Engineer: The target is the bacterial UPF0352 protein Spea_1764: MAIQSKYSNAQVESIIAELLAVLEKHQSPTDLSLMALGNCVTHLLQKKVPAEAREVVAEQFAKALSRSVKS

The starting binder is this nanobody: QLQLVESGGGLVQPGGSLRLSCEASGSTSIILSMAWYRQAPGKQRELVAWIASVGFTYYADSVKGRFTISRDNAKNTVYLQMNSLRPEDTAIYYCAAGTVSGSGGIDHWGKGTPVTVSS

Modelled complex:
């Protein structure tokens, strides 16, 4: 079941393309890229998620990532 | 200014159900998340359930399996379906929201709607 969101697919895809372009601009190897993106996720959870919910939401994010990487 | 208006509270017997609604209106800020908190007499306000606009959710252990938070993204409305209610669920229930412009997760609060679970 697809997640319902108030953001369009085109808006999301545009942001993804810009983020990936930043990594390419820095010639960032995969391990550095994953570290940088992971720290961005951590920062957002700390800033925008109530403390009580952070661990549960981080687990949901990780589970969604695991599902997304499977073919 | 963002206003949060709760409805659906009331008196219900143990084992019964209630559905709370909260409508957000009047703001130009983007709402990233909405939540329900509750406060019983003499106790601290506690987070009951939280939902992000993209569907991530959280439930307090005391309500898991009995309460369901849901969101109508088109209306900026959040719901709390409360099933199998117990006397210890008696509290004032507050709608809350986190916006893009705020910090700390939750930055707007409703006035609350009382829920009493009693014979």
């Amino acid at each position: 079941m697809a997640i319902q969101s108030k953001y369009s697919n085109a808006q999301v895809e545009s942001i993804i393309a810009e983020l990936l372009a930043v990594l390419e601009k820095h010639q960032s190897p995969t391990d550095l890229s994953l570290m940088a993106l992971g720290n961005c996720v951590t920062h957002l959870l700390q800033k925008k998620v109530p403390a009580e919910a952070r661990e549960v939401v981080a687990e949901q994010f990780a589970k969604a990532l695991s599902r997304s990487v499977k073919s | 200014q963002l206003q949060l208006v709760e409805s659906g509270g009331g008196l219900v017997q143990p084992g019964g159900s209630l559905r709370l609604s909260c409508e957000a209106s009047g703001s130009t800020s983007i709402i990233l998340s909405m939540a329900w908190y509750r406060q019983a007499p003499g106790k601290q306000r506690e987070l009951v359930a939280w939902i992000a606009s993209v569907g991530f959710t959280y439930y307090a252990d005391s309500v898991k399996g009995r309460f369901t938070i849901s969101r109508d993204n088109a209306k900026n409305t959040v719901y709390l379906q409360m099933n199998s209610l117990r006397p210890e669920d008696t509290a004032i229930y507050y709608c809350a929201a986190g916006t893009v412009s705020g910090s700390g997760g939750i930055d707007h609060w409703g006035k609350g709607t009382p829920v009493t679970v009693s014979s």

Where do they meet?

Analyst: Mainly along target residues K47 to F61, a helical region interrupted by a loop at V49 and P50, and also near target K6. The binder's CDR3 hydrogen-bonds to the lysine end of that region, while CDR2 and framework L47 cover the rest. Numbering is sequential along each chain, with no antibody scheme. All structures and effects of sequence changes here are computed predictions, not measurements.

Engineer: The first round is G105->M, in CDR3. What does the glycine do, and how does the swap fare?

Analyst: Its backbone hydrogen-bonds to the backbone of target K47. With methionine, the modelled interaction gets far weaker, and the binder has no reliable placement. A long, flexible side chain may fit poorly where the chains run so close.

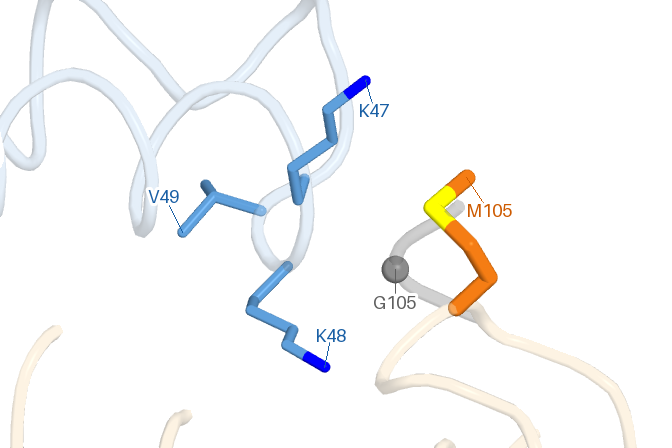
Binder swap G105->M, with the old side chain gray, the new one orange, and target K47, K48 and V49 blue. Only one of the repeated predictions is pictured each time, with dashes for its possible hydrogen bonds; some don't hold up in repeat predictions, and the text doesn't count them.

Engineer: What about L32->I with F56->Q?

Analyst: L32 in CDR1 rests on target K48, and F56 in CDR2 lies against target V57, Q60 and F61. The pair scores far below the parent sequence, meaning the best design so far. No dependable pose emerges. Glutamine probably suits that largely hydrophobic patch poorly, though either swap could be responsible.

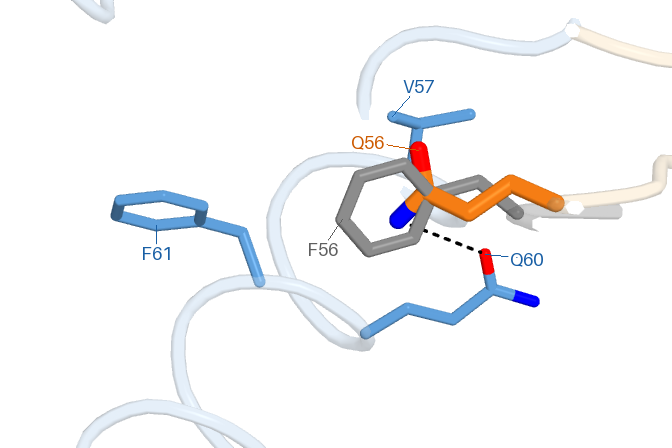
Binder swap F56->Q beside target V57, Q60 and F61.

Engineer: And F56->V alone, at that same patch?

Analyst: The modelled interaction is much weaker, and the binder's position becomes uncertain. Valine is still hydrophobic, so the ring's size and flat shape likely matter too.

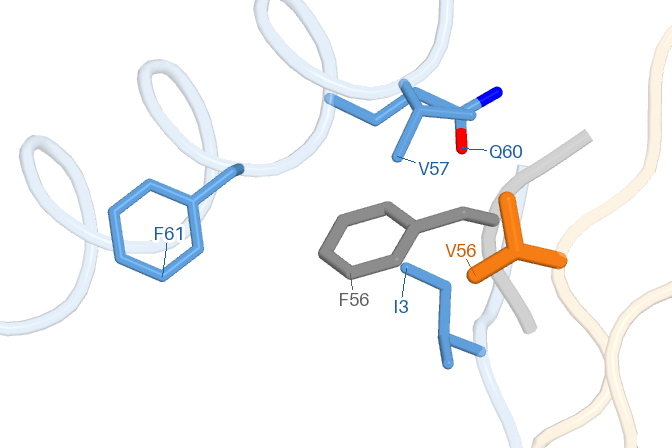
Binder swap F56->V with target I3, V57, Q60 and F61.

Engineer: Next come V54->I and G105->L.

Analyst: V54 in CDR2 touches target Y7, and G105 has its backbone bond to target K47. This variant scores below the parent sequence. Without a trustworthy pose, contacts cannot show which swap is at fault.

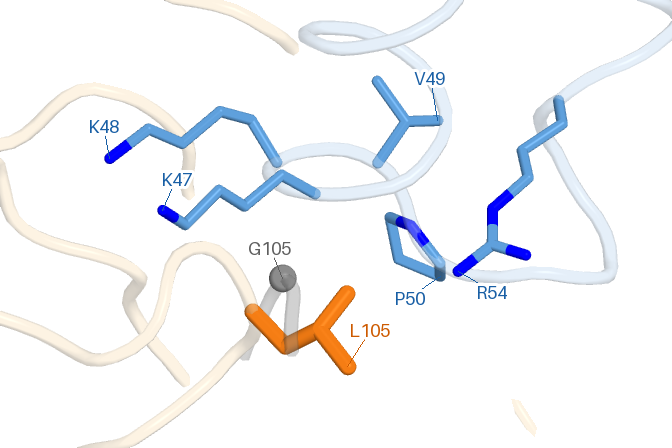
Binder swap G105->L with target K47 through P50 and R54.

Engineer: How about L32->D with Y58->L?

Analyst: L32 leans on target K48, while Y58 in CDR2 spans target E52, A53 and V56. The result falls far below the parent sequence, again with no clear placement. Leucine may cover that helix face less well than tyrosine, but the swaps are not separated.

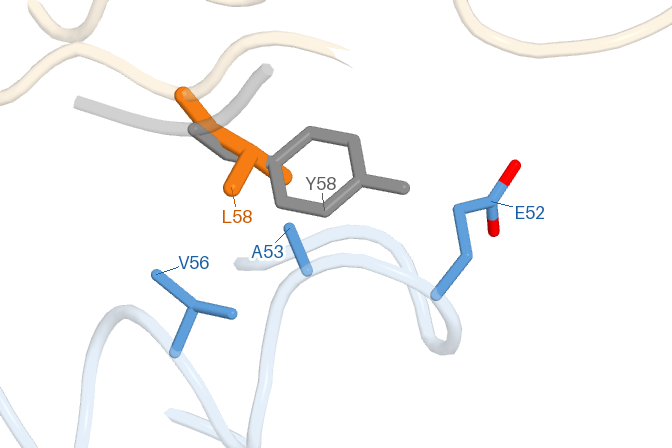
Binder swap Y58->L near target E52, A53 and V56.

Engineer: What does G105->P do, given the glycine's backbone bond to target K47?

Analyst: The modelled interaction gets stronger, and this becomes the parent sequence. Proline nestles against target K47, K48, V49 and P50, although the backbone bonds from binder positions 104 and 105 to K47 disappear. Proline has no amide hydrogen to donate, but its compact ring adds packing and may stiffen CDR3, which apparently outweighs that loss.

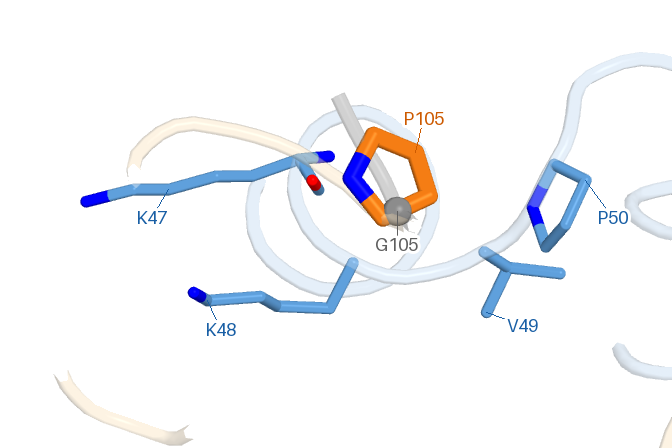
Binder swap G105->P with target K47, K48, V49 and P50.

Engineer: On that background, what about I31->L and L32->D?

Analyst: In the starting design, I31 bonds through its backbone to target K6, and L32 contacts target K48. Together the swaps score above the parent sequence, and both are kept. L31 has no consistent contact and D32 only grazes K48, so the contacts don't explain the gain. A negative charge near the target's lysines might help, but no salt bridge appears and neither swap is isolated.

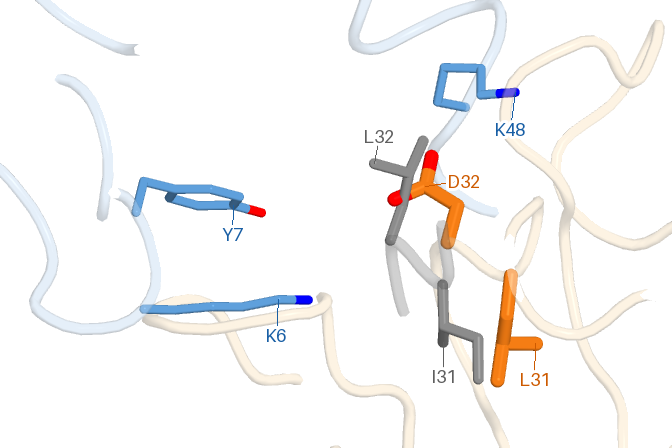
Binder swaps I31->L and L32->D with target K6, Y7 and K48.

Engineer: Then F56->Y together with P105->I?

Analyst: Here F56 touches target M1, V57, Q60 and F61, and P105 sits against target K47 through P50. The modelled interaction weakens. Y56 keeps those partners except M1, and I105 keeps all but K47. The added hydroxyl or the loss of proline's rigidity could each carry a cost.

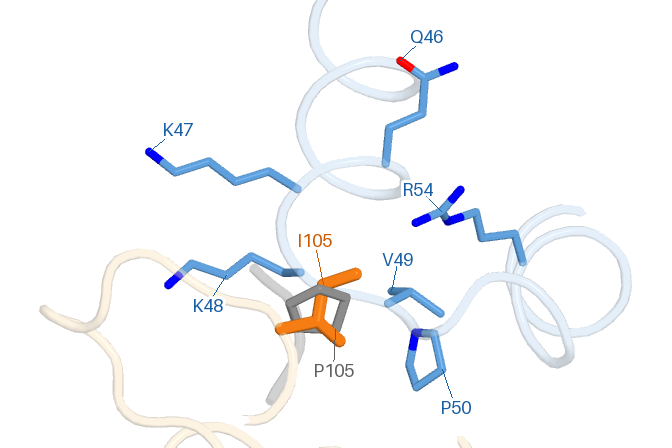
Binder swap P105->I with target Q46 through P50 and R54.

Engineer: What happens with A52->L and V54->I, both in CDR2?

Analyst: A52 has no regular partner on the target, and V54 now rests on target Q4 and K6. This round scores above the parent sequence, so both swaps carry forward. Neither new residue holds a steady contact, leaving the gain unexplained by the interface. Larger side chains might support the shape of CDR2, but that is conjecture.

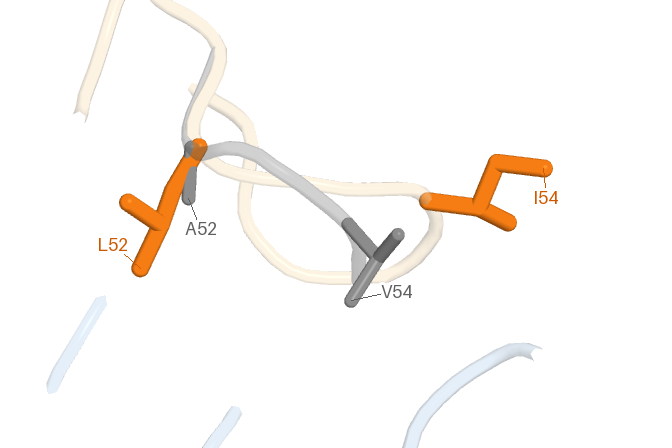
Binder swaps A52->L and V54->I, with the old binder laid onto the new pose and no target residue near enough to draw.

Engineer: And S33->H with F56->Q?

Analyst: S33 in CDR1 just brushes target K48, and F56 now lies on target Q60 and F61. The modelled interaction becomes far weaker. H33 gains packing on K48 and a hydrogen bond to its backbone, while Q56 hardly reaches Q60. Lost aromatic packing is the likelier cause, though histidine may contribute.

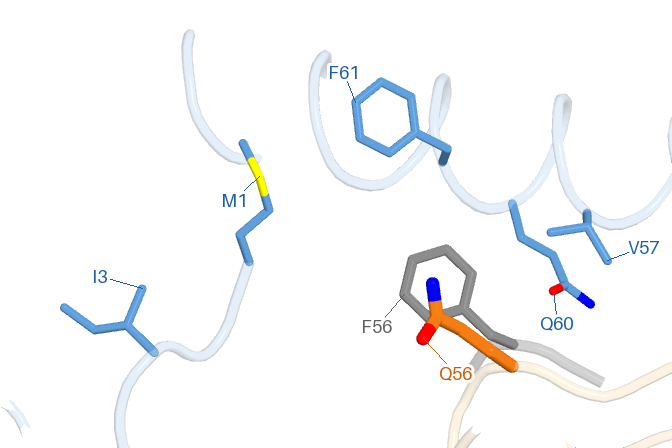
Binder swap F56->Q with target M1, I3, V57, Q60 and F61.

Engineer: How do S33->D and P105->D fare?

Analyst: They replace serine's light touch on target K48 and proline's fit along target K47 through P50. The variant scores far below the parent sequence. D33 skims K48 and P50, and D105 scarcely meets K47. Binder G102 loses its backbone bond to K48, while binder L31 gains one to target K6. Negative charge near lysines seems a poor substitute for close packing, perhaps because aspartate is costly to pull out of water.

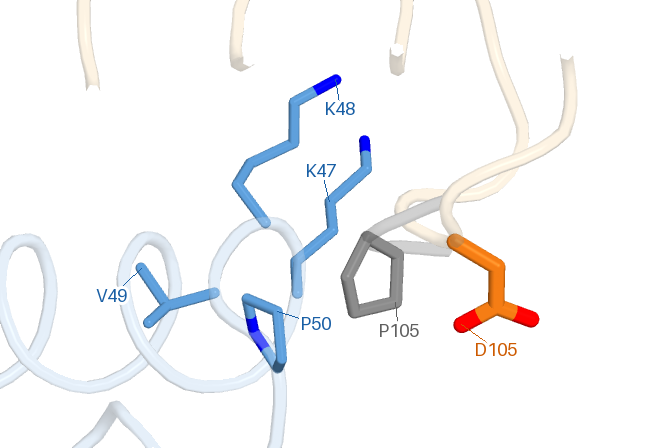
Binder swap P105->D beside target K47, K48, V49 and P50.

Engineer: What about F56->I by itself?

Analyst: That removes the ring lying on target Q60 and F61, and the modelled interaction gets weaker. Isoleucine settles on target V57 instead. A shorter, branched side chain probably cannot cover the surface that phenylalanine reaches.

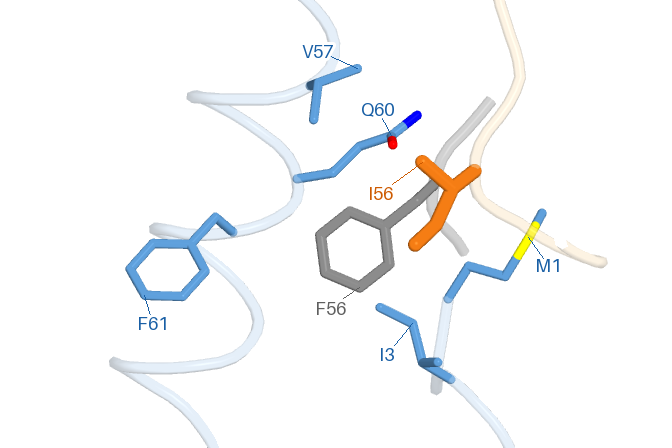
Binder swap F56->I with target M1, I3, V57, Q60 and F61.

Engineer: And F56->V paired with T57->N?

Analyst: F56 covers target Q60 and F61, and its neighbour T57 makes a backbone hydrogen bond to Q60. This pair lands below the parent sequence. N57 preserves the bond, as a backbone contact often allows, but V56 only skirts target V57 and Q60. That points to the missing ring as the probable cost.

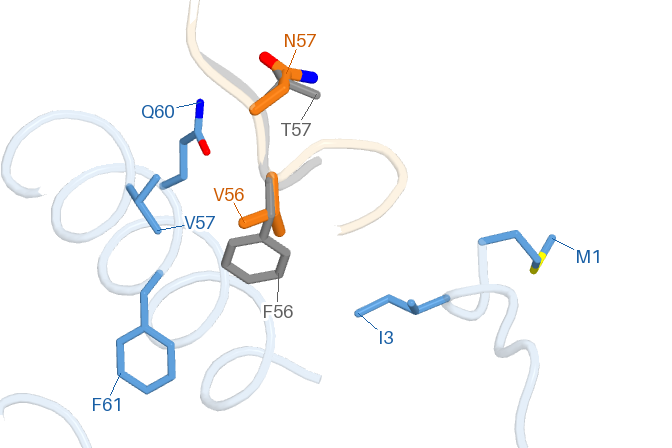
Binder swaps F56->V and T57->N with target M1, I3, V57, Q60 and F61.

Engineer: What does S103->W do in CDR3?

Analyst: The serine is in marginal contact with target K47. With tryptophan, the design scores below the parent sequence. The large ring finds no lasting partner on the target, and it may disturb the loop while adding no packing.

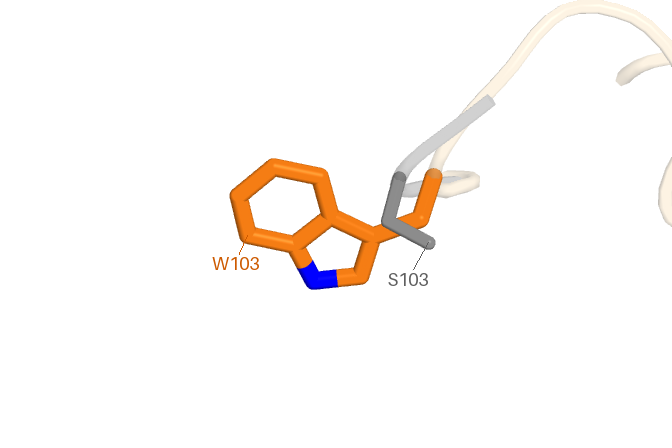
Binder swap S103->W, with no target residue close enough to draw.

Engineer: Next, Y58->N with P105->M.

Analyst: Y58 lies across target E52, A53 and V56, and P105 against target K47 through P50. The modelled interaction weakens sharply, and the binder cannot be placed with confidence. Separate packing sites are probably disrupted at once, so the blame cannot be divided.

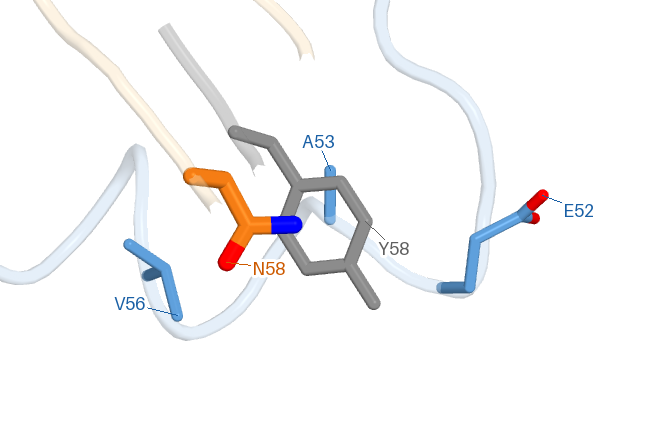
Binder swap Y58->N near target E52, A53 and V56.

Engineer: And F56->I with P105->M?

Analyst: These replace the ring on target Q60 and F61 and the proline along target K47 through P50. The combination scores far below the parent sequence. I56 makes only glancing contact with target V57 and Q60, as does M105 with K47 and K48. Binder T99, V100 and G102 all lose their backbone bonds to K48, which suggests that proline helps hold CDR3 in place, though both swaps may play a part.

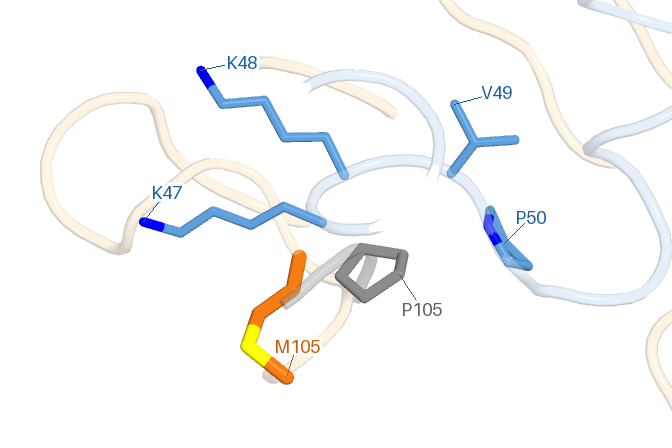
Binder swap P105->M with target K47, K48, V49 and P50.

Engineer: Which design ranks highest overall?

Analyst: The one carrying I31->L, L32->D, A52->L, V54->I and G105->P: QLQLVESGGGLVQPGGSLRLSCEASGSTSILDSMAWYRQAPGKQRELVAWILSIGFTYYADSVKGRFTISRDNAKNTVYLQMNSLRPEDTAIYYCAAGTVSGSGPIDHWGKGTPVTVSS

It scores far above the starting design, and its predicted interface is moderately confident.

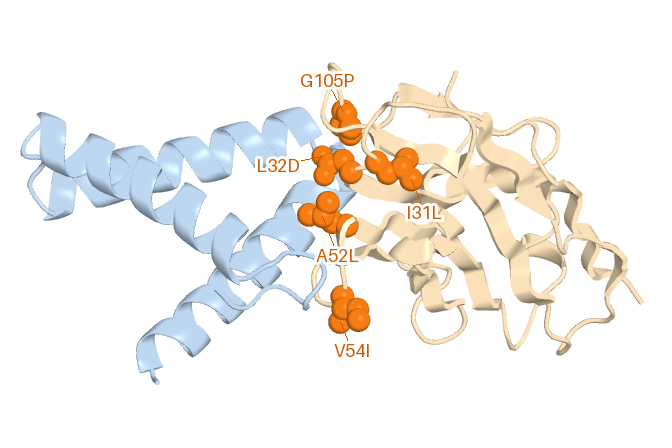
The whole final complex, with the target pale blue, the binder pale orange, and side chains that differ from the start as orange spheres.

Engineer: So what does this target want from a binder?

Analyst: The predictions favor aromatic side chains along its helix and a compact, rigid residue at the adjoining loop. The clearest cases are phenylalanine at binder position 56, against target Q60 and F61, and proline at 105, against target K47 through P50. Tyrosine at 58 also looks preferred over target E52, A53 and V56, although it is only replaced in paired swaps.

Binder L47 and W50 pack around target P50, but are never varied. Backbone hydrogen bonds complete the interface, from binder T57 to target Q60 and from binder T99, V100 and G102 to target K48, so loop shape probably matters more there than side-chain identity. Binder L31 with D32, and L52 with I54, are favored as pairs despite little direct contact.

The predictions argue against smaller or polar replacements for the binder's rings at 56 and 58, against long, branched or acidic side chains at 105, and against tryptophan at 103.